Tuning a nanobody against a glutaredoxin

The starting design is a 121-residue nanobody, modelled against the face of a Pseudomonadota glutaredoxin where a loop runs into a helix. All structures and binding outcomes here come from prediction, and none from measurement.

Target: MAKTTIYTTRFCPYCLAAKALLRKKGVDFEEIDVSGDPEGRARMTQKAGGRHTVPQIFIAGTHVGGFDDLSAMDRAGKLDRLLTSEAGATP

Starting nanobody: QVQLQESGGGLEQPGGSLRLSCATSGVTISSYPMGWYRQAPGKQRELVATFLSRDYTFYADFVEGRFTISRDNAKNTVYLQMNGLRPEDTAVYYCHAIPRDGYDDDEDDYWGQGTQVTVSS

This is the structural model for those sequences.
């Protein structure tokens, strides 16, 4: 499984939905909680190309985006391929 | 000002049912993420069920198909139908709303005062 990182805050319903989708796919993701953490939020924003909202999701080094982006990728059939891409696509 | 008022809690037996209501003012419920969280004594508050958009609902895994979130836009009210109740469902249930489409600051959300659900053995 590709390495997956998700940035979250404590009661973010989109973050909870994103984590649930990833768990349904069998992904053991790293969660970085940025609640009350302006420096952590700034680091997330820098990695996310200027996006400051949560969640922000990274899979195999690729910035997927937020919940809407993750969900759209899943509906398009691309998410399963990305999650397994470490064997064939990620250097 | 946004106000959320829960009702419908109470004491129930295992396998029983309750319907929670959240009457809202100050928001249009169809435009905002709204839903239900719960907090049992000594535990952290956790999501139960929520609308994330007009067409998307999300349920926590522990719900296991037993609860259904719904809404009545004319009454500006969100509901949680709780069936197959278990003792571990005992908690204070909170209505929750975010006034925006995105989640930009965790201090922008609104909470009701809570309604107690108790499931005896």
């Amino acid at each position: 499984m590709a390495k997956t990182t998700i940035y979250t805050t404590r009661f973010c319903p989109y973050c909870l939905a994103a984590k649930a989708l990833l768990r349904k796919k069998g992904v053991d993701f790293e969660e970085i909680d940025v609640s009350g953490d302006p420096e952590g939020r700034a680091r997330m924003t820098q990695k996310a190309g200027g996006r400051h909202t949560v969640p922000q999701i990274f899979i195999a080094g690729t910035h997927v985006g937020g919940f809407d982006d993750l969900s759209a990728m899943d509906r398009a059939g691309k998410l399963d391929r990305l999650l397994t891409s470490e064997a064939g696509a990620t250097p | 000002q946004v106000q959320l008022q829960e009702s419908g809690g109470g004491l129930e037996q295992p396998g029983g049912s309750l319907r929670l209501s959240c009457a809202t003012s100050g928001v249009t419920i169809s435009s905002y993420p709204m839903g239900w969280y719960r907090q049992a004594p000594g535990k952290q508050r956790e999501l139960v069920a929520t609308f994330l958009s007009r067409d998307y609902t999300f349920y926590a895994d522990f719900v296991e198909g037993r609860f259904t979130i719904s809404r009545d836009n004319a009454k500006n009210t969100v509901y949680l139908q709780m069936n197959g109740l278990r003792p571990e469902d005992t908690a204070v249930y909170y209505c929750h709303a975010i006034p925006r489409d995105g989640y930009d600051d965790d201090e922008d959300d609104y909470w009701g005062q809570g309604t107690q659900v108790t499931v005896s053995s």

Numbering runs sequentially along each chain. The nanobody's framework residues Tyr37, Arg45 and Trp111 gather around target Phe11. Its CDR1 meets target Tyr14, its CDR2 spans target Pro13 to Ala20 and Phe67, and its CDR3 reaches target Cys12, Pro13, Tyr14, His52 and Val54. Every change is in the nanobody, and each mutant is built on and compared with the running best, initially this design.

1. Problem: Tyr56 rests against target Phe67. What does Tyr56Val do?

Solution: It is predicted to be neutral, so the running best stands. Valine makes no steady target contact, suggesting that the tyrosine's packing contributes little.

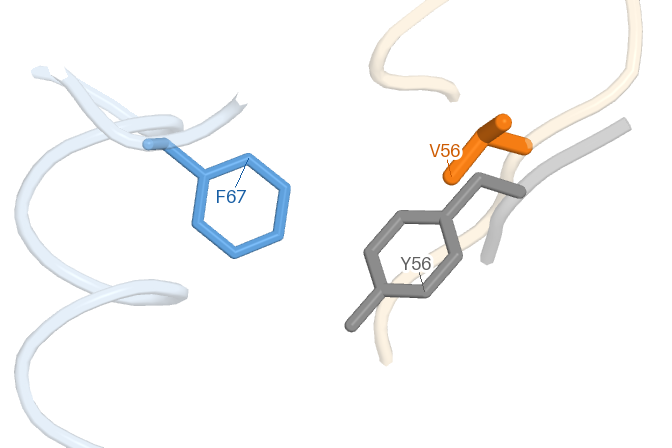
Tyr56Val near target Phe67, with the old side chain gray, the new one orange and target residues blue. Only one of the repeated predictions is pictured each time, with dashes for its possible hydrogen bonds; some don't hold up in repeat predictions, and the text doesn't count them.

2. Problem: Pro33 touches target Tyr14, Leu52 covers target Pro13, Tyr14 and Phe67, and Asp101's backbone hydrogen-bonds to that tyrosine. How does Pro33Met + Leu52Tyr + Asp101Leu fare?

Solution: Computed binding goes down, and the mutant is dropped. No reliable pose emerges. Larger side chains may crowd target Tyr14, but no single change can be blamed.

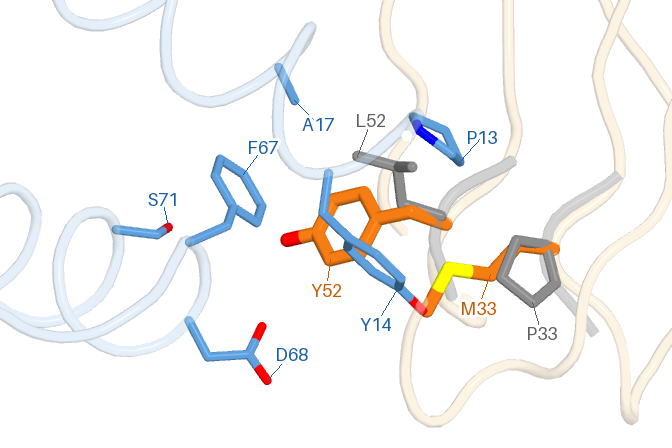
Leu52Tyr and Pro33Met, laid onto the earlier pose, near target Pro13, Tyr14 and Phe67.

3. Problem: Asp109 has no steady target contact. What follows from Asp109Tyr?

Solution: Computed binding is about level, and the change is not kept. Tyrosine lies against target Phe11 and hydrogen-bonds to the backbone of Phe11 and Cys12. Why these additions bring no gain is unclear.

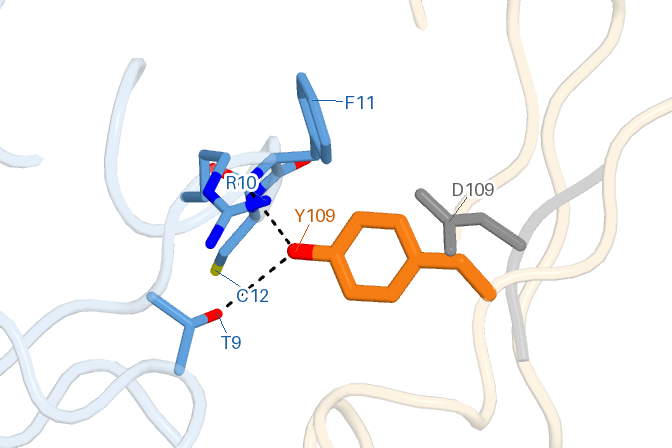
Asp109Tyr beside target Phe11 and Cys12.

4. Problem: Leu52 covers target Pro13, Tyr14 and Phe67; Phe58 lies on target Leu16, Ala17 and Ala20; Ile98 touches target Pro13. What about Leu52Tyr + Phe58Trp + Ile98Asn?

Solution: The calculation disfavors this mutant, which is discarded. Its placement is uncertain. Added bulk or lost hydrophobic contact could be responsible.

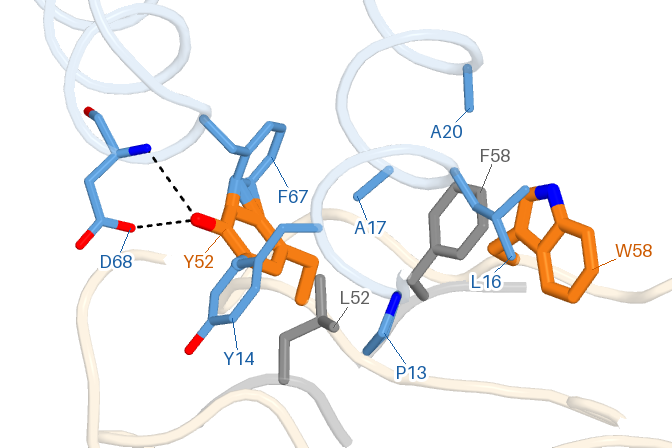
Leu52Tyr and Phe58Trp with target Pro13, Tyr14, Leu16, Ala17, Ala20 and Phe67.

5. Problem: Pro33 sits against target Tyr14. Does Pro33Gly matter?

Solution: The predicted effect is neutral, and proline stays. Glycine only grazes target Tyr14, while nanobody Thr50 gains contact with target Pro13 and nanobody His96 loses it. The proline ring seems dispensable.

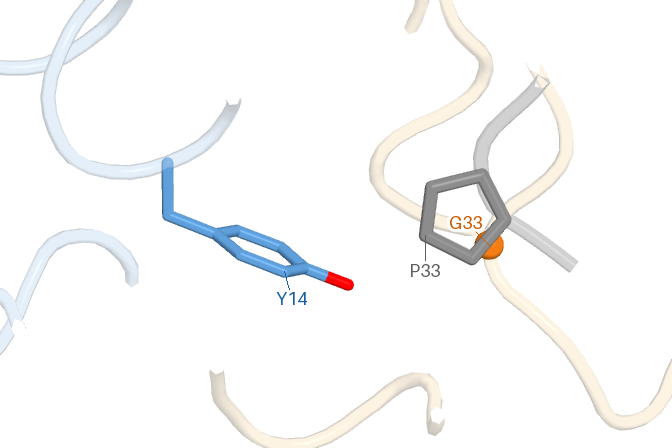
Pro33Gly next to target Tyr14.

6. Problem: Ile98 touches target Pro13. What comes of Ile98Phe?

Solution: Computed binding goes up, making this the running best. Phenylalanine spans target Cys12, Pro13 and Tyr14. Its broad, flat ring probably covers this patch better, outweighing contacts lost by nanobody Tyr103 and Asp104.

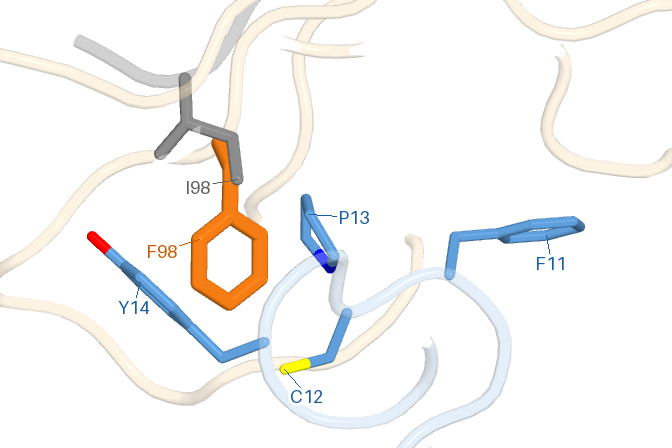
Ile98Phe with target Phe11, Cys12, Pro13 and Tyr14.

7. Problem: Thr50 grazes target Pro13, Phe58 lies on target Leu16, Ala17 and Ala20, and Phe98 spans target Cys12 to Tyr14. How does Thr50Asn + Phe58Gln + Phe98Pro compare?

Solution: It is expected to hurt and is set aside. The pose shifts, with Asn50 making only glancing contact. Gln58 touches target Leu16 and hydrogen-bonds to its backbone but leaves both alanines, while Pro98 retains only target Pro13. Losing two aromatic faces plausibly explains the decline.

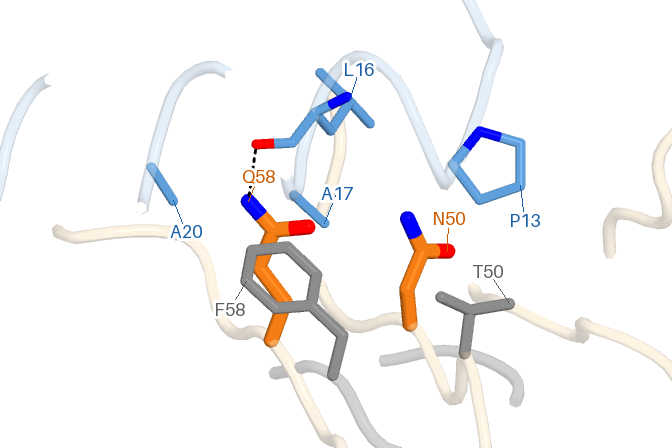
Phe58Gln and Thr50Asn near target Pro13, Leu16, Ala17 and Ala20.

8. Problem: Leu52 covers target Pro13, Tyr14 and Phe67, Phe58 lies along the target's Leu16 helix, and His96 brushes target Phe11 and Pro13. What does Leu52Val + Phe58Trp + His96Val do?

Solution: Computed binding goes down sharply, so nothing is kept. Without a trustworthy pose, contacts cannot show which change is responsible.

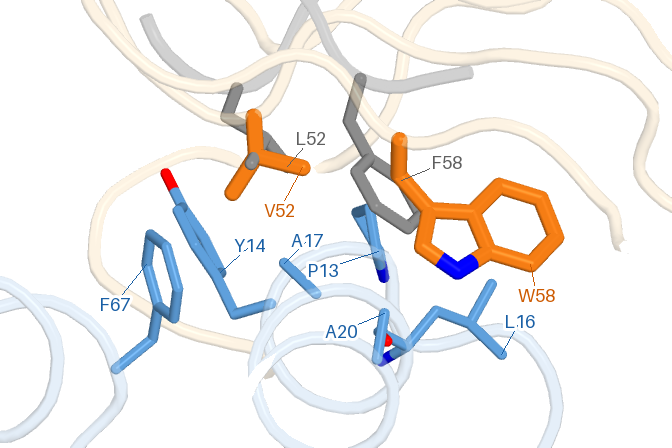
Leu52Val and Phe58Trp with target Pro13, Tyr14, Leu16, Ala17, Ala20 and Phe67.

9. Problem: Tyr56 rests against target Phe67. What happens with Tyr56Arg?

Solution: The change is predicted to be beneficial and joins the running best. Arginine keeps the Phe67 contact and hydrogen-bonds to target Ser71, despite the like charge of target Arg75 nearby. Since valine was neutral, the gain likely comes from the long side chain's polar tip.

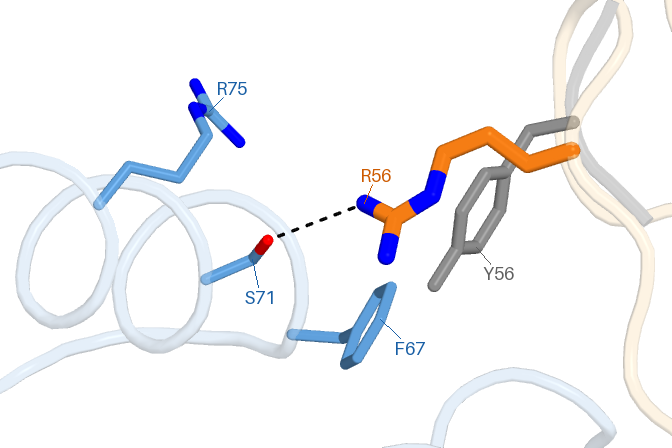
Tyr56Arg with target Phe67, Ser71 and Arg75.

10. Problem: Pro33 now touches target Pro13 and Tyr14, while Met34 and Asp101 have no steady target contact. How does Pro33Ala + Met34Ile + Asp101Glu fare?

Solution: The calculation favors it, and all three changes enter the running best. Ala33 touches target Tyr14, and Ile34 stays off the target. Glu101 meets target Tyr14, Gly66, Phe67 and Asp68, hydrogen-bonding to the backbone of the last two despite Asp68's like charge. Nanobody Arg56 gains a salt bridge with that aspartate. Glutamate's extra reach may help, though this mutant cannot separate the changes.

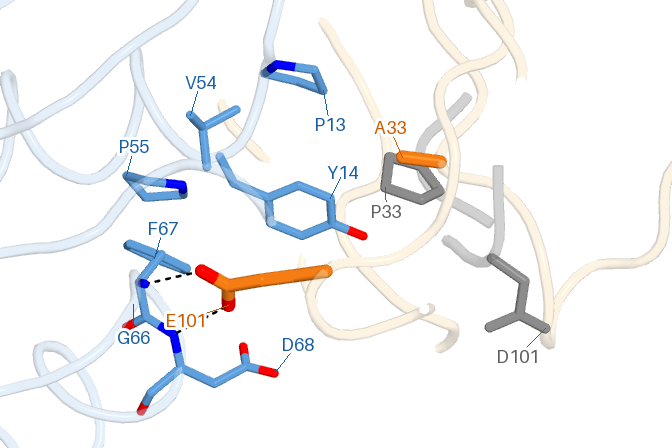
Asp101Glu and Pro33Ala, with the old binder laid onto the new pose, near target Tyr14, Gly66, Phe67 and Asp68.

11. Problem: Phe58 lies along the target's Leu16 helix, Glu101 bonds to the backbone of target Phe67 and Asp68, and Tyr103 skims target Thr53. What about Phe58Pro + Glu101Trp + Tyr103Phe?

Solution: It is predicted to be strongly deleterious and is dropped. No dependable pose is found. Proline may distort its strand, and tryptophan cannot accept hydrogen bonds as a carboxylate does; either could contribute.

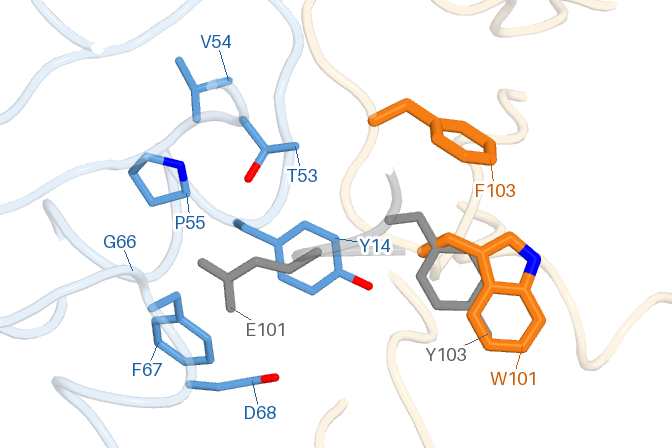
Glu101Trp and Tyr103Phe, laid onto the earlier pose, near target Thr53, Gly66, Phe67 and Asp68.

12. Problem: Phe58 lies on target Leu16, Ala17 and Ala20. What does Phe58Glu do?

Solution: Computed binding goes down, and phenylalanine stays. Glutamate hardly reaches the alanines, and nanobody Arg56 and Glu101 lose some contacts too. This nonpolar patch probably suits a ring better than a charge.

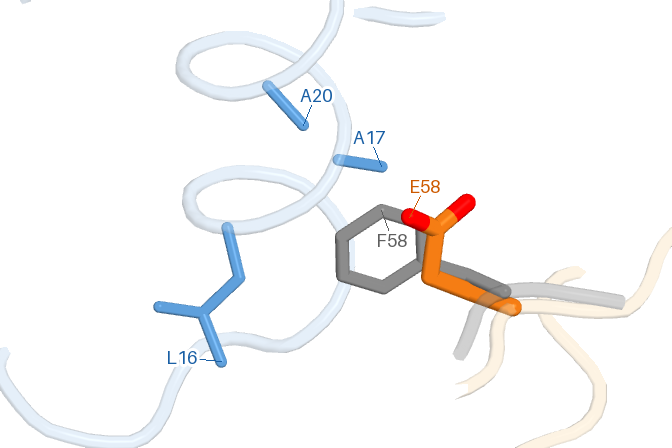
Phe58Glu beside target Leu16, Ala17 and Ala20.

13. Problem: Phe98 spans target Cys12 to Tyr14, Glu101 bonds to the backbone of target Phe67 and Asp68, and Asp104 again hydrogen-bonds to target His52. How does Phe98Ile + Glu101Met + Asp104Asn compare?

Solution: The calculation strongly disfavors it, leaving the running best unchanged. Ile98 misses target Cys12 and Met101 has no steady contact, while Asn104 preserves the His52 bond. The two losses likely outweigh new contacts made by nanobody Tyr103.

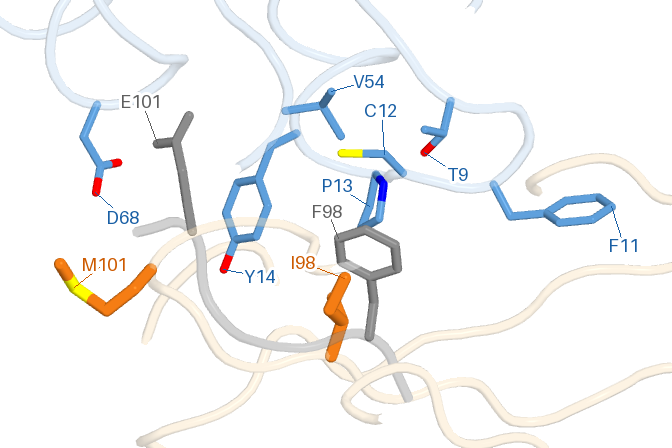
Glu101Met and Phe98Ile near target Cys12, Pro13, Tyr14 and Asp68.

14. Problem: Phe98 covers target Cys12, Pro13 and Tyr14. What follows from Phe98Leu?

Solution: It is expected to hurt greatly and is not kept. Leucine retains target Pro13 and Tyr14 but loses Cys12, and nanobody Glu101 loses its bond to target Phe67. Hydrophobicity alone seems insufficient here.

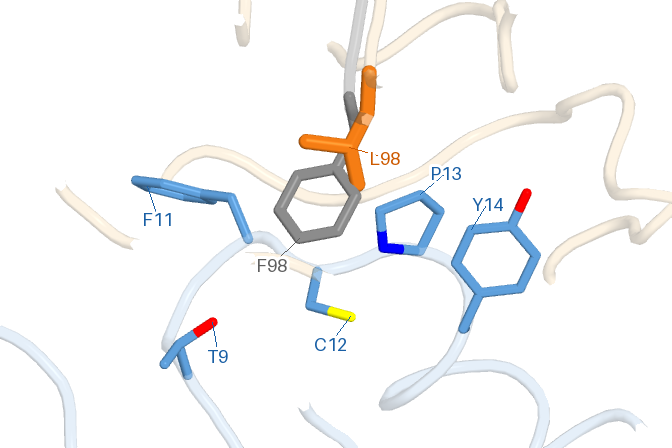
Phe98Leu with target Phe11, Cys12, Pro13 and Tyr14.

15. Problem: With Phe98 on that same patch, what does Phe98Tyr do?

Solution: Computed binding holds about steady, so phenylalanine remains. Tyrosine also covers target Cys12, Pro13 and Tyr14, suggesting that the ring matters and the hydroxyl is merely tolerated.

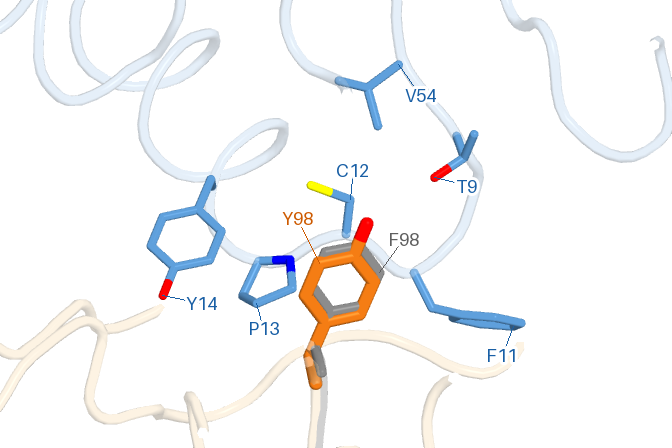
Phe98Tyr with target Cys12, Pro13, Tyr14 and Val54.

16. Problem: Arg54 has no steady target contact. What is the effect of Arg54Glu?

Solution: It is predicted to be neutral and is not adopted. Glu54 also stays clear of the target, which probably explains the tolerance. Nanobody Glu101 trades several contacts for a salt bridge with target Arg51.

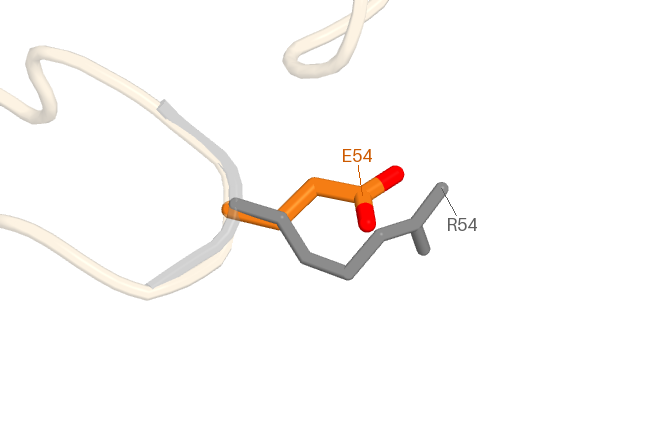
Arg54Glu, with no target residue close enough to be drawn.

The overall best is mutant 10, carrying Pro33Ala + Met34Ile + Tyr56Arg + Ile98Phe + Asp101Glu. Its interface is confidently modelled, and its computed binding is far better than the starting design's.

Final nanobody: QVQLQESGGGLEQPGGSLRLSCATSGVTISSYAIGWYRQAPGKQRELVATFLSRDRTFYADFVEGRFTISRDNAKNTVYLQMNGLRPEDTAVYYCHAFPREGYDDDEDDYWGQGTQVTVSS

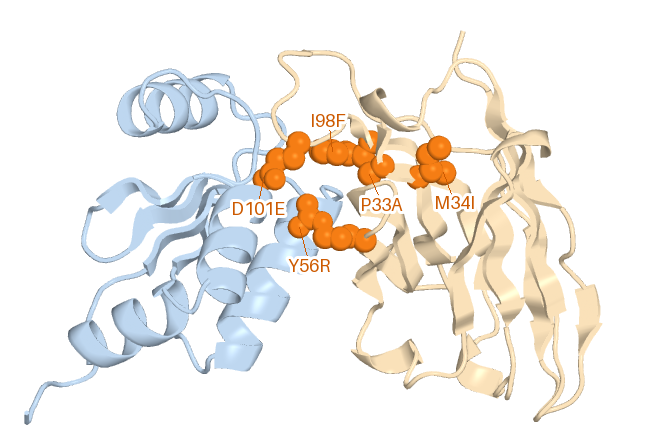
The final complex, with the target pale blue, the nanobody pale orange and side chains that differ from the start as orange spheres.

For this target, the predictions favor phenylalanine or tyrosine at nanobody position 98, over target Cys12, Pro13 and Tyr14, and phenylalanine at 58, over target Leu16, Ala17 and Ala20. They favor arginine at 56, reaching target Phe67, Asp68 and Ser71. Glutamate at 101, bonding to the target's backbone, and a small residue at 33 also fit, though the final choices there were favored only as part of a group.

Nanobody Leu52 remains on target Pro13, Tyr14 and Phe67; its replacements were disfavored, but always alongside other changes. Framework Tyr37, Arg45 and Trp111 surround target Phe11 and were never varied. The calculations argue against aliphatic side chains at 98, a negative charge at 58 and, less certainly, nonpolar replacements for Glu101. As position 109 shows, extra contacts alone need not raise predicted binding.